The target is a carrier domain-containing protein from Bacteroidota, or possibly one domain of it: METETVTEKSLRRNLYRVLRKTGVTRDNICLTASFYEDLNFDNIDWTIFIHYLERIFNIRIKDEELNSFSNVNDTLLYLRGELVYSSN

The starting binder is an antibody Fv: VH: QVQLVQSGAEVKKPGASVKVSCKASGYTFTRSAINWVRQATGQGLEWMGWMIPLLGRTGYAQKFQGRVTMTRNTSISTAYMELSSLRSEDTAVYYCARLTSRRSGRNITTLDVWGQGTTVTVSS VL: QSVLTQPPSVSAAPGQKVTISCSGSSSNIGVNKFYWYQQLPGTAPKLLIYSNNKRPSGIPDRFSGSKSGTSATLGITGLQTGDEADYYCGTFGPPFSLHVVFGGGTKLTVL

Modelled complex:
């Protein structure tokens, strides 16, 4: 019943894989990269990103939580909290 | 050239369903979204919903929720819109339109290419 | 739903200029970009202006767009009889939304 916490390196690796599925090049990805200004997301890219994020991490993200995602680090911190909560 | 070509005109009875096709060419079909917009005679544009061919994921306008289904077949680059429980008020020209994806280094999202339209007539 | 309000009609003589307004009341319109579409009689809409003020290739520079707060304006100078059409403004709903909002449309008559 208990789920082990995914290591931070594994979590970041999978998040970067999701970002690459949206078409972002590896060279443009860093924790401080903003989705709009640095990664050049449009609304289609965002919808694709959230879809893959939910599938790869097997989670459901509430609409109100989406408003807090402005950069890659925001997303990583959300995933760390979500997986810790699930393992409890 | 980027082009959207729609299926021919349809005449339907109230209560029936209609399925309109939209074949895309000249771009990567799975990298964009397809929108469906309708226009009754003498009326404005009415947005119906979006579909992302890569995912098959959709978002519908509230007015059509429960009556509309938007699908695709990626192997033939074709989008579909099916509207059920037709009423006379559904008589309109139905358009598909490409919601352009970002271009390199830009955040551009707009309905840039439109199909020619499909007239659907619902008459008793 | 968000509402984009346009005048139902405008008119001007050939060679003159005209503006068409598009007024929104939703807070999300203040951060979104406006689009303009031209619909000639009996045809599908055509993209005329995107990202508030940019023209696609093939659209002459006598068509211009601007945005101020929650309002947008289409400007047309050097009016030609071929400009008689319906003009629609459009935008997206909330940030990251794919929900499209259209204005009610403006019929331009060139007298």

The site is largely helical, with residues numbered sequentially along each chain. Target Ile44, Thr47, Ile48, His51 and Tyr52 face the heavy-chain loops, while Asn43 and Trp46 meet light-chain CDR-L3. Heavy-chain CDR-H3 lies along a target loop bearing Asn40 and Asp42. All structures and binding effects described here are computed, not measured. Each variant is compared with the template, the best design so far.

Light-chain F96R replaces a CDR-L3 phenylalanine that rests against target Trp46. The mutation is predicted to strengthen binding greatly, and the variant becomes the template. Arg96 keeps that contact, adds target Tyr36 and hydrogen-bonds to the backbone of target Phe69, although heavy-chain Arg102 leaves target Asn40. Arginine probably suits this spot by combining a long stem for packing with a tip that donates hydrogen bonds.

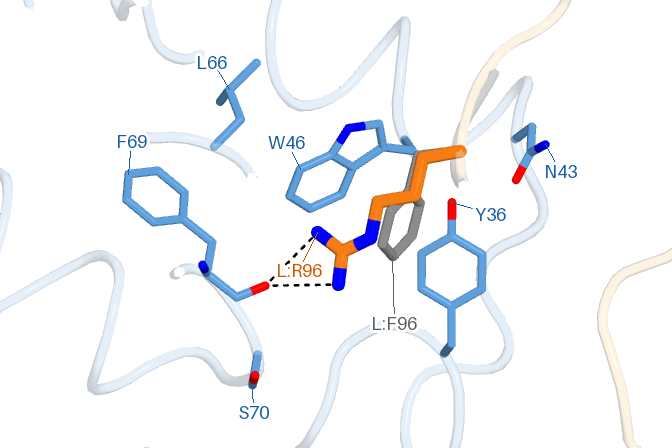
Light-chain F96R, with the old side chain in gray, the new one in orange, and target residues including Tyr36, Trp46 and Phe69 in blue. Dashes in these pictures mark polar contacts in a single prediction; the text counts only contacts that most of the models share.

Light-chain R96Y exchanges that arginine, which touches target Tyr36, Trp46 and Phe69, for tyrosine. Binding is predicted to weaken sharply. The ring still meets both aromatic side chains of Tyr36 and Trp46, but the bond to the Phe69 backbone disappears, suggesting that packing alone cannot match arginine.

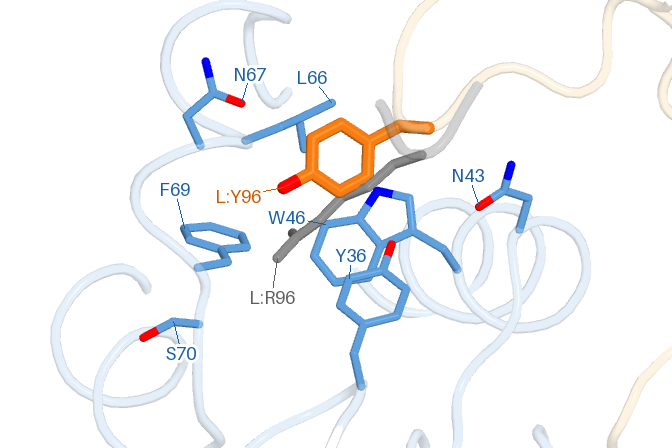
Light-chain R96Y among target Tyr36, Trp46 and Phe69.

Heavy-chain W50Q alters the CDR-H2 tryptophan lying against target Thr47. This is predicted to weaken binding greatly. The variant cannot be placed reliably on the target, so its contacts are uncertain, but a smaller, polar glutamine is unlikely to replace the broad indole surface.

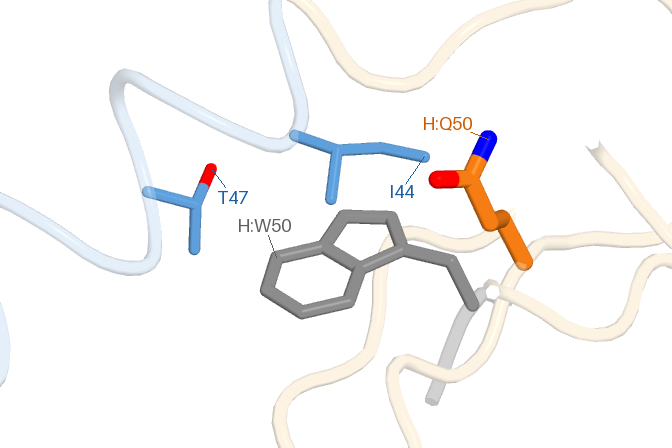
Heavy-chain W50Q beside target Ile44 and Thr47.

Heavy-chain R103A truncates a CDR-H3 arginine that forms a salt bridge with target Asp45. Predicted binding is essentially unchanged, and the template stays. Alanine makes no persistent contact, so the ion pair apparently contributes little, perhaps because water competes for both charges.

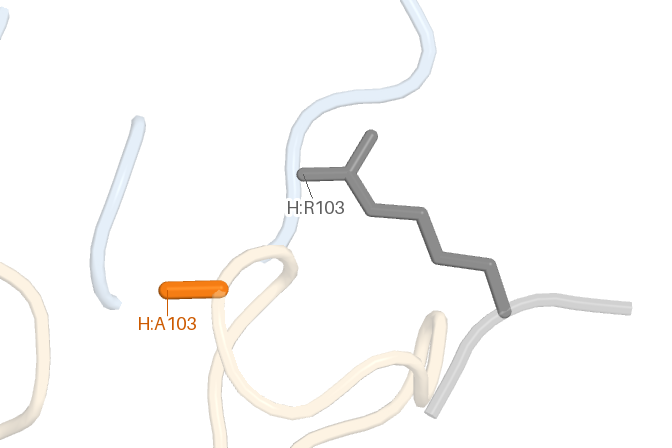
Heavy-chain R103A, with the old binder overlaid on the new pose and no target residue near enough to draw.

Light-chain L98V shortens a CDR-L3 leucine that spans target Asn43, Ile44 and Thr47. The mutation is predicted to weaken binding. Valine retains the first two contacts but loses Thr47, and heavy-chain Ile52 parts from target Ile48. Reach seems to matter here as well as hydrophobicity.

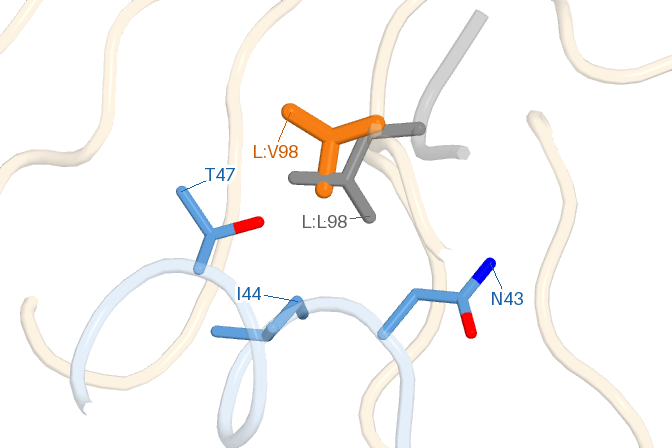
Light-chain L98V with target Asn43, Ile44 and Thr47.

Light-chain S97P changes the neighboring serine, whose backbone hydrogen-bonds to target Asn43. A large weakening of binding is predicted, and no dependable pose emerges. Proline lacks an amide hydrogen and restricts the backbone, either of which could disrupt that bond or the loop around it.

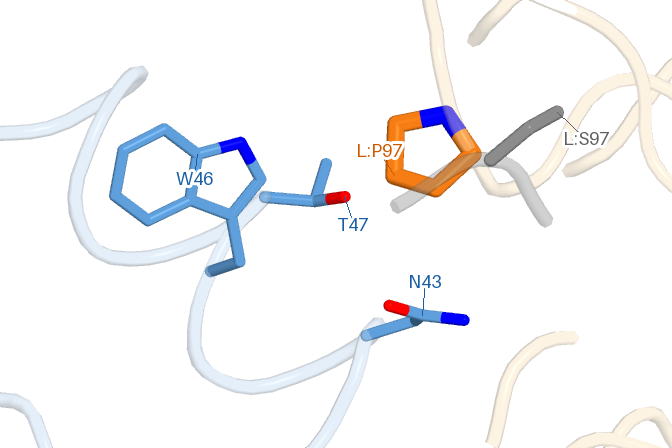
Light-chain S97P near target Asn43, Trp46 and Thr47.

Heavy-chain N107W replaces a CDR-H3 asparagine that hydrogen-bonds to the backbone of target Phe41 and touches target Asp42. Binding is predicted to weaken. Tryptophan finds no lasting contact, while heavy-chain Ile52 loses target Ile48 and light-chain Leu98 loses target Thr47. The bulky ring may both forfeit a polar interaction and shift the binder.

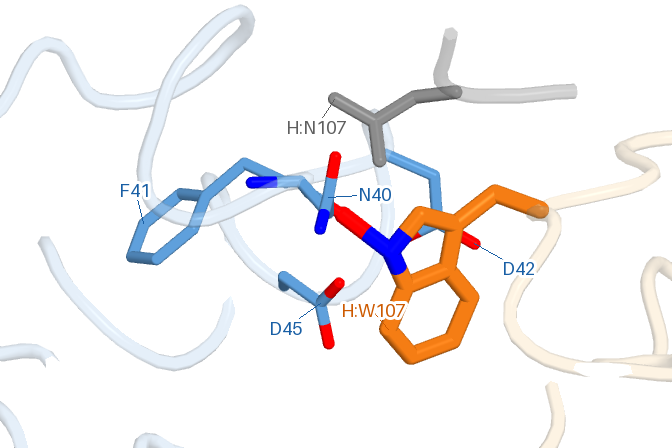
Heavy-chain N107W near target Asn40, Phe41, Asp42 and Asp45, with the old binder overlaid on the new pose.

Heavy-chain T100K puts a positive charge in CDR-H3, where threonine only grazes target Ile44. The predicted effect on binding is negligible, and the template is retained. Lysine remains just as peripheral, and a new hydrogen bond from heavy-chain Arg57 to target His51 brings no evident benefit.

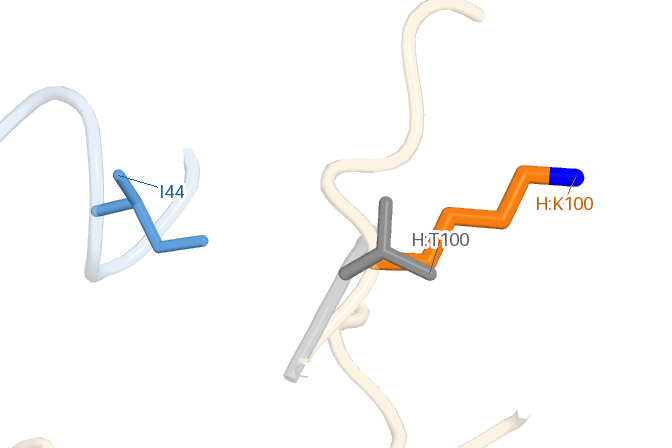
Heavy-chain T100K beside target Ile44.

Heavy-chain R57Y substitutes tyrosine for the CDR-H2 arginine resting on target His51. This mutation is predicted to weaken binding severely. The pose is too uncertain to show why, though the ring may lack the reach or charge needed at this end of the helix.

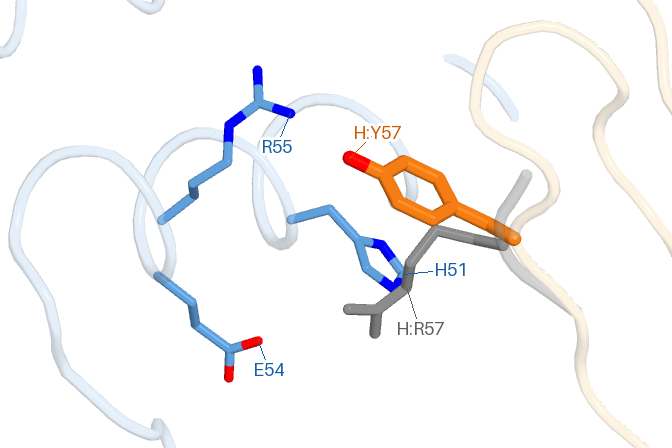
Heavy-chain R57Y with target His51, Glu54 and Arg55.

Heavy-chain R103N places a neutral amide where arginine pairs with target Asp45. Binding is predicted to stay about level, and the mutation is not carried forward. Asn103 has no stable target contact, while heavy-chain Asn107 gains a hydrogen bond to the backbone of target Tyr36. As with alanine, the salt bridge appears dispensable.

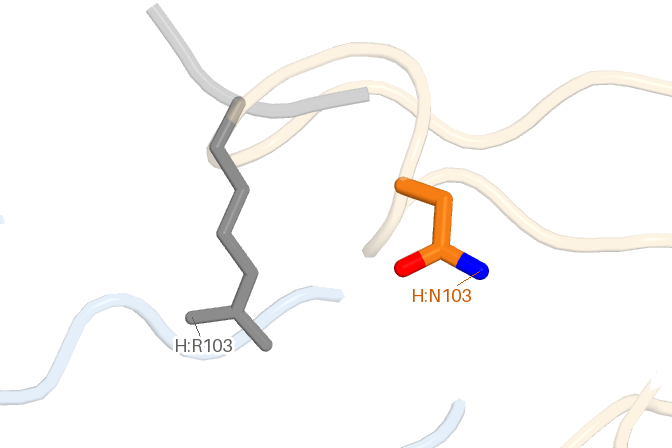
Heavy-chain R103N, with the old binder superposed on the new pose and no target residue within drawing distance.

Heavy-chain L55F enlarges a CDR-H2 leucine nestled among target Ile48, His51 and Tyr52. No appreciable change in binding is predicted, so the template keeps leucine. Phenylalanine holds Ile48 and His51 but cedes Tyr52 to heavy-chain Leu54. Heavy-chain Thr109 gains a hydrogen bond to target Asp42, and heavy-chain Arg57 loses target His51. These gains and losses may cancel.

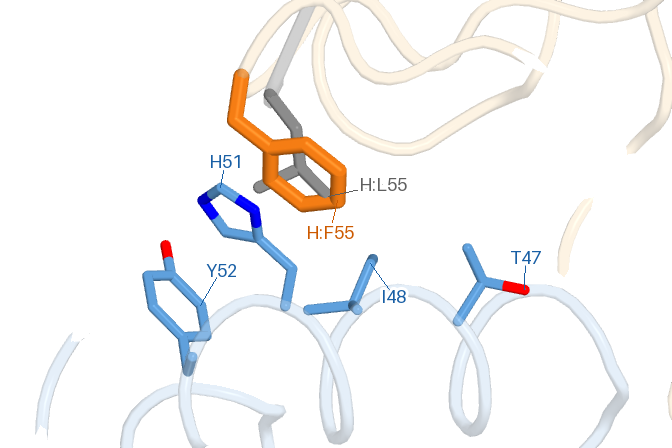
Heavy-chain L55F among target Thr47, Ile48, His51 and Tyr52.

Heavy-chain L55I swaps the same leucine, against target Ile48, His51 and Tyr52, for its isomer. The mutation is predicted to strengthen binding and joins the template. Isoleucine touches the same three residues, and heavy-chain Arg102 regains target Asn40. Branching nearer the backbone may fit the helix more snugly, although the contacts do not establish this.

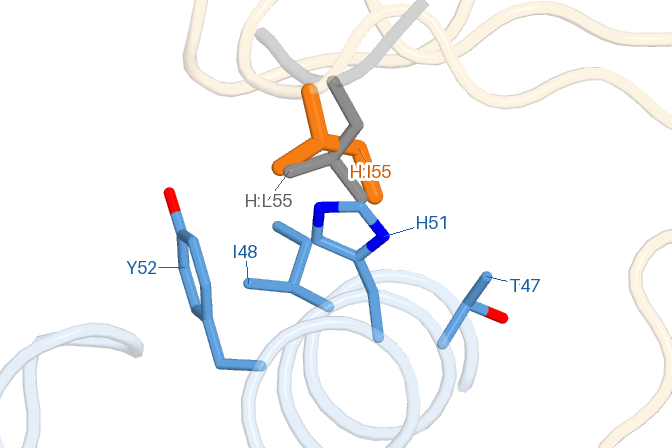
Heavy-chain L55I among target Thr47, Ile48, His51 and Tyr52.

Light-chain L98Q introduces a polar side chain where leucine covers target Asn43, Ile44 and Thr47. Binding is predicted to weaken greatly. Glutamine hydrogen-bonds to Thr47 but gives up all three packing contacts. Together with the valine variant, this suggests that the position needs ample nonpolar surface, which one hydrogen bond cannot replace.

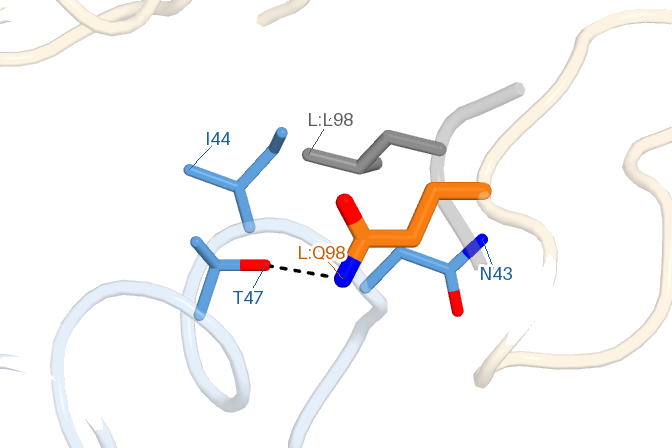
Light-chain L98Q with target Asn43, Ile44 and Thr47.

Heavy-chain R57Y is made in the current template, where arginine lies against target His51, hydrogen-bonds to it and forms a salt bridge with target Glu54. Once more, binding is predicted to weaken sharply. Tyrosine touches target Thr47 instead. Heavy-chain Arg103 gains a hydrogen bond to the backbone of target Thr22, but light-chain Ser97 loses its bond to target Asn43. Losing arginine's hold around His51 plausibly explains the result in both templates.

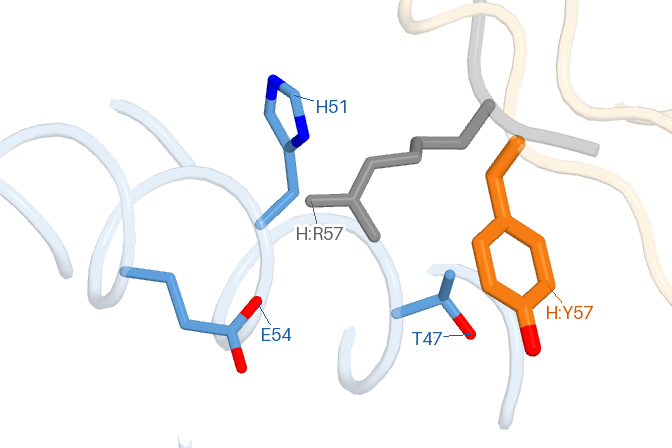
Heavy-chain R57Y with target Thr47, His51 and Glu54.

Heavy-chain T100D installs a negative charge where threonine now brushes target Asp42 and Ile44. This is predicted to strengthen binding, and the variant becomes the template. Aspartate only skims Ile44, and heavy-chain Arg102 no longer packs against target Asn40, so these contacts do not explain the gain. An effect on CDR-H3 conformation that lysine does not share is one possibility.

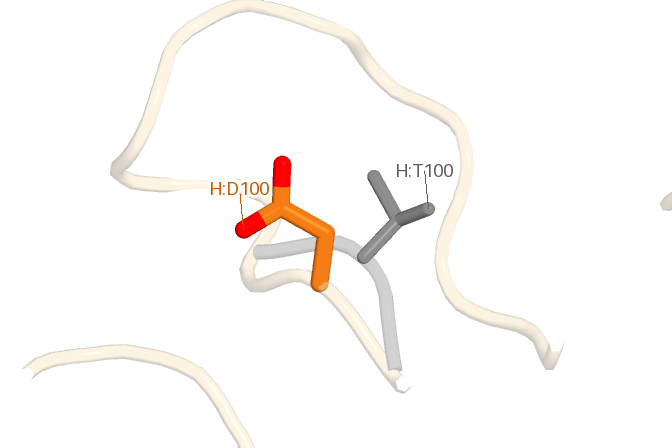
Heavy-chain T100D, with no target residue close enough to appear.

Heavy-chain T109E changes a CDR-H3 threonine in marginal contact with target Asp42. Predicted binding is much the same, and the template stands. Glutamate is equally marginal. Heavy-chain Ile52 and Arg102 gain packing against target Ile44 and Asn40, respectively, perhaps offsetting a hydrogen bond lost between heavy-chain Ser101 and target Asp42.

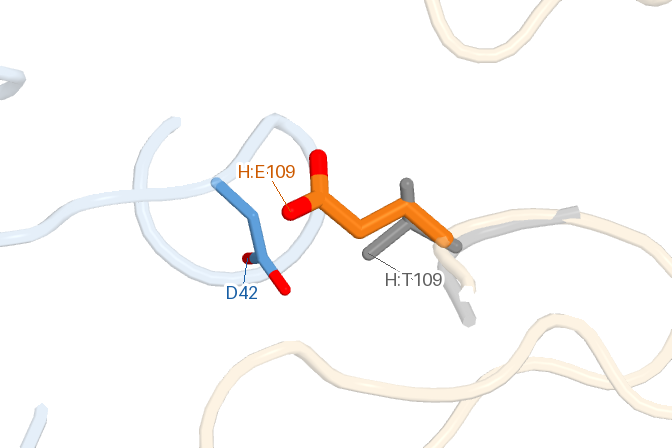
Heavy-chain T109E beside target Asp42.

The best design overall combines light-chain F96R with heavy-chain L55I/T100D: VH: QVQLVQSGAEVKKPGASVKVSCKASGYTFTRSAINWVRQATGQGLEWMGWMIPLIGRTGYAQKFQGRVTMTRNTSISTAYMELSSLRSEDTAVYYCARLDSRRSGRNITTLDVWGQGTTVTVSS VL: QSVLTQPPSVSAAPGQKVTISCSGSSSNIGVNKFYWYQQLPGTAPKLLIYSNNKRPSGIPDRFSGSKSGTSATLGITGLQTGDEADYYCGTFGPPRSLHVVFGGGTKLTVL

It is predicted to bind far more strongly than the starting Fv, and its interface is modelled with moderate confidence.

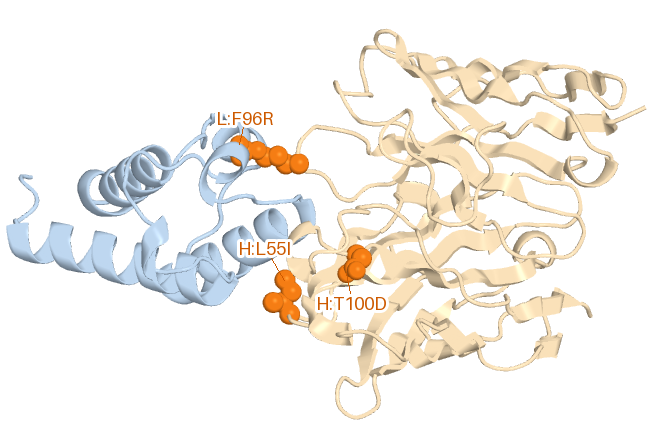
The final complex, with the target in pale blue, the binder in pale orange and the side chains that differ from the start as orange spheres.

For this target, the predictions favor a nonpolar center bordered by specific polar contacts. At the center, light-chain Leu98 and heavy-chain Trp50 cover the patch around target Ile44 and Thr47. Heavy-chain position 55 meets target Ile48, His51 and Tyr52, with isoleucine preferred to leucine or phenylalanine. At the border, the favored residues are arginine at light-chain 96, reaching the target Phe69 backbone, and arginine at heavy-chain 57, beside target His51. Light-chain Ser97 and heavy-chain Asn107 also appear worth keeping, as does aspartate at heavy-chain 100, though its role is unclear. Heavy-chain positions 103 and 109 tolerate the mutations tried.

The predictions disfavor shorter or polar side chains at light-chain 98, glutamine at heavy-chain 50, proline at light-chain 97, a bulky ring at heavy-chain 107, and aromatic substitutes for either border arginine.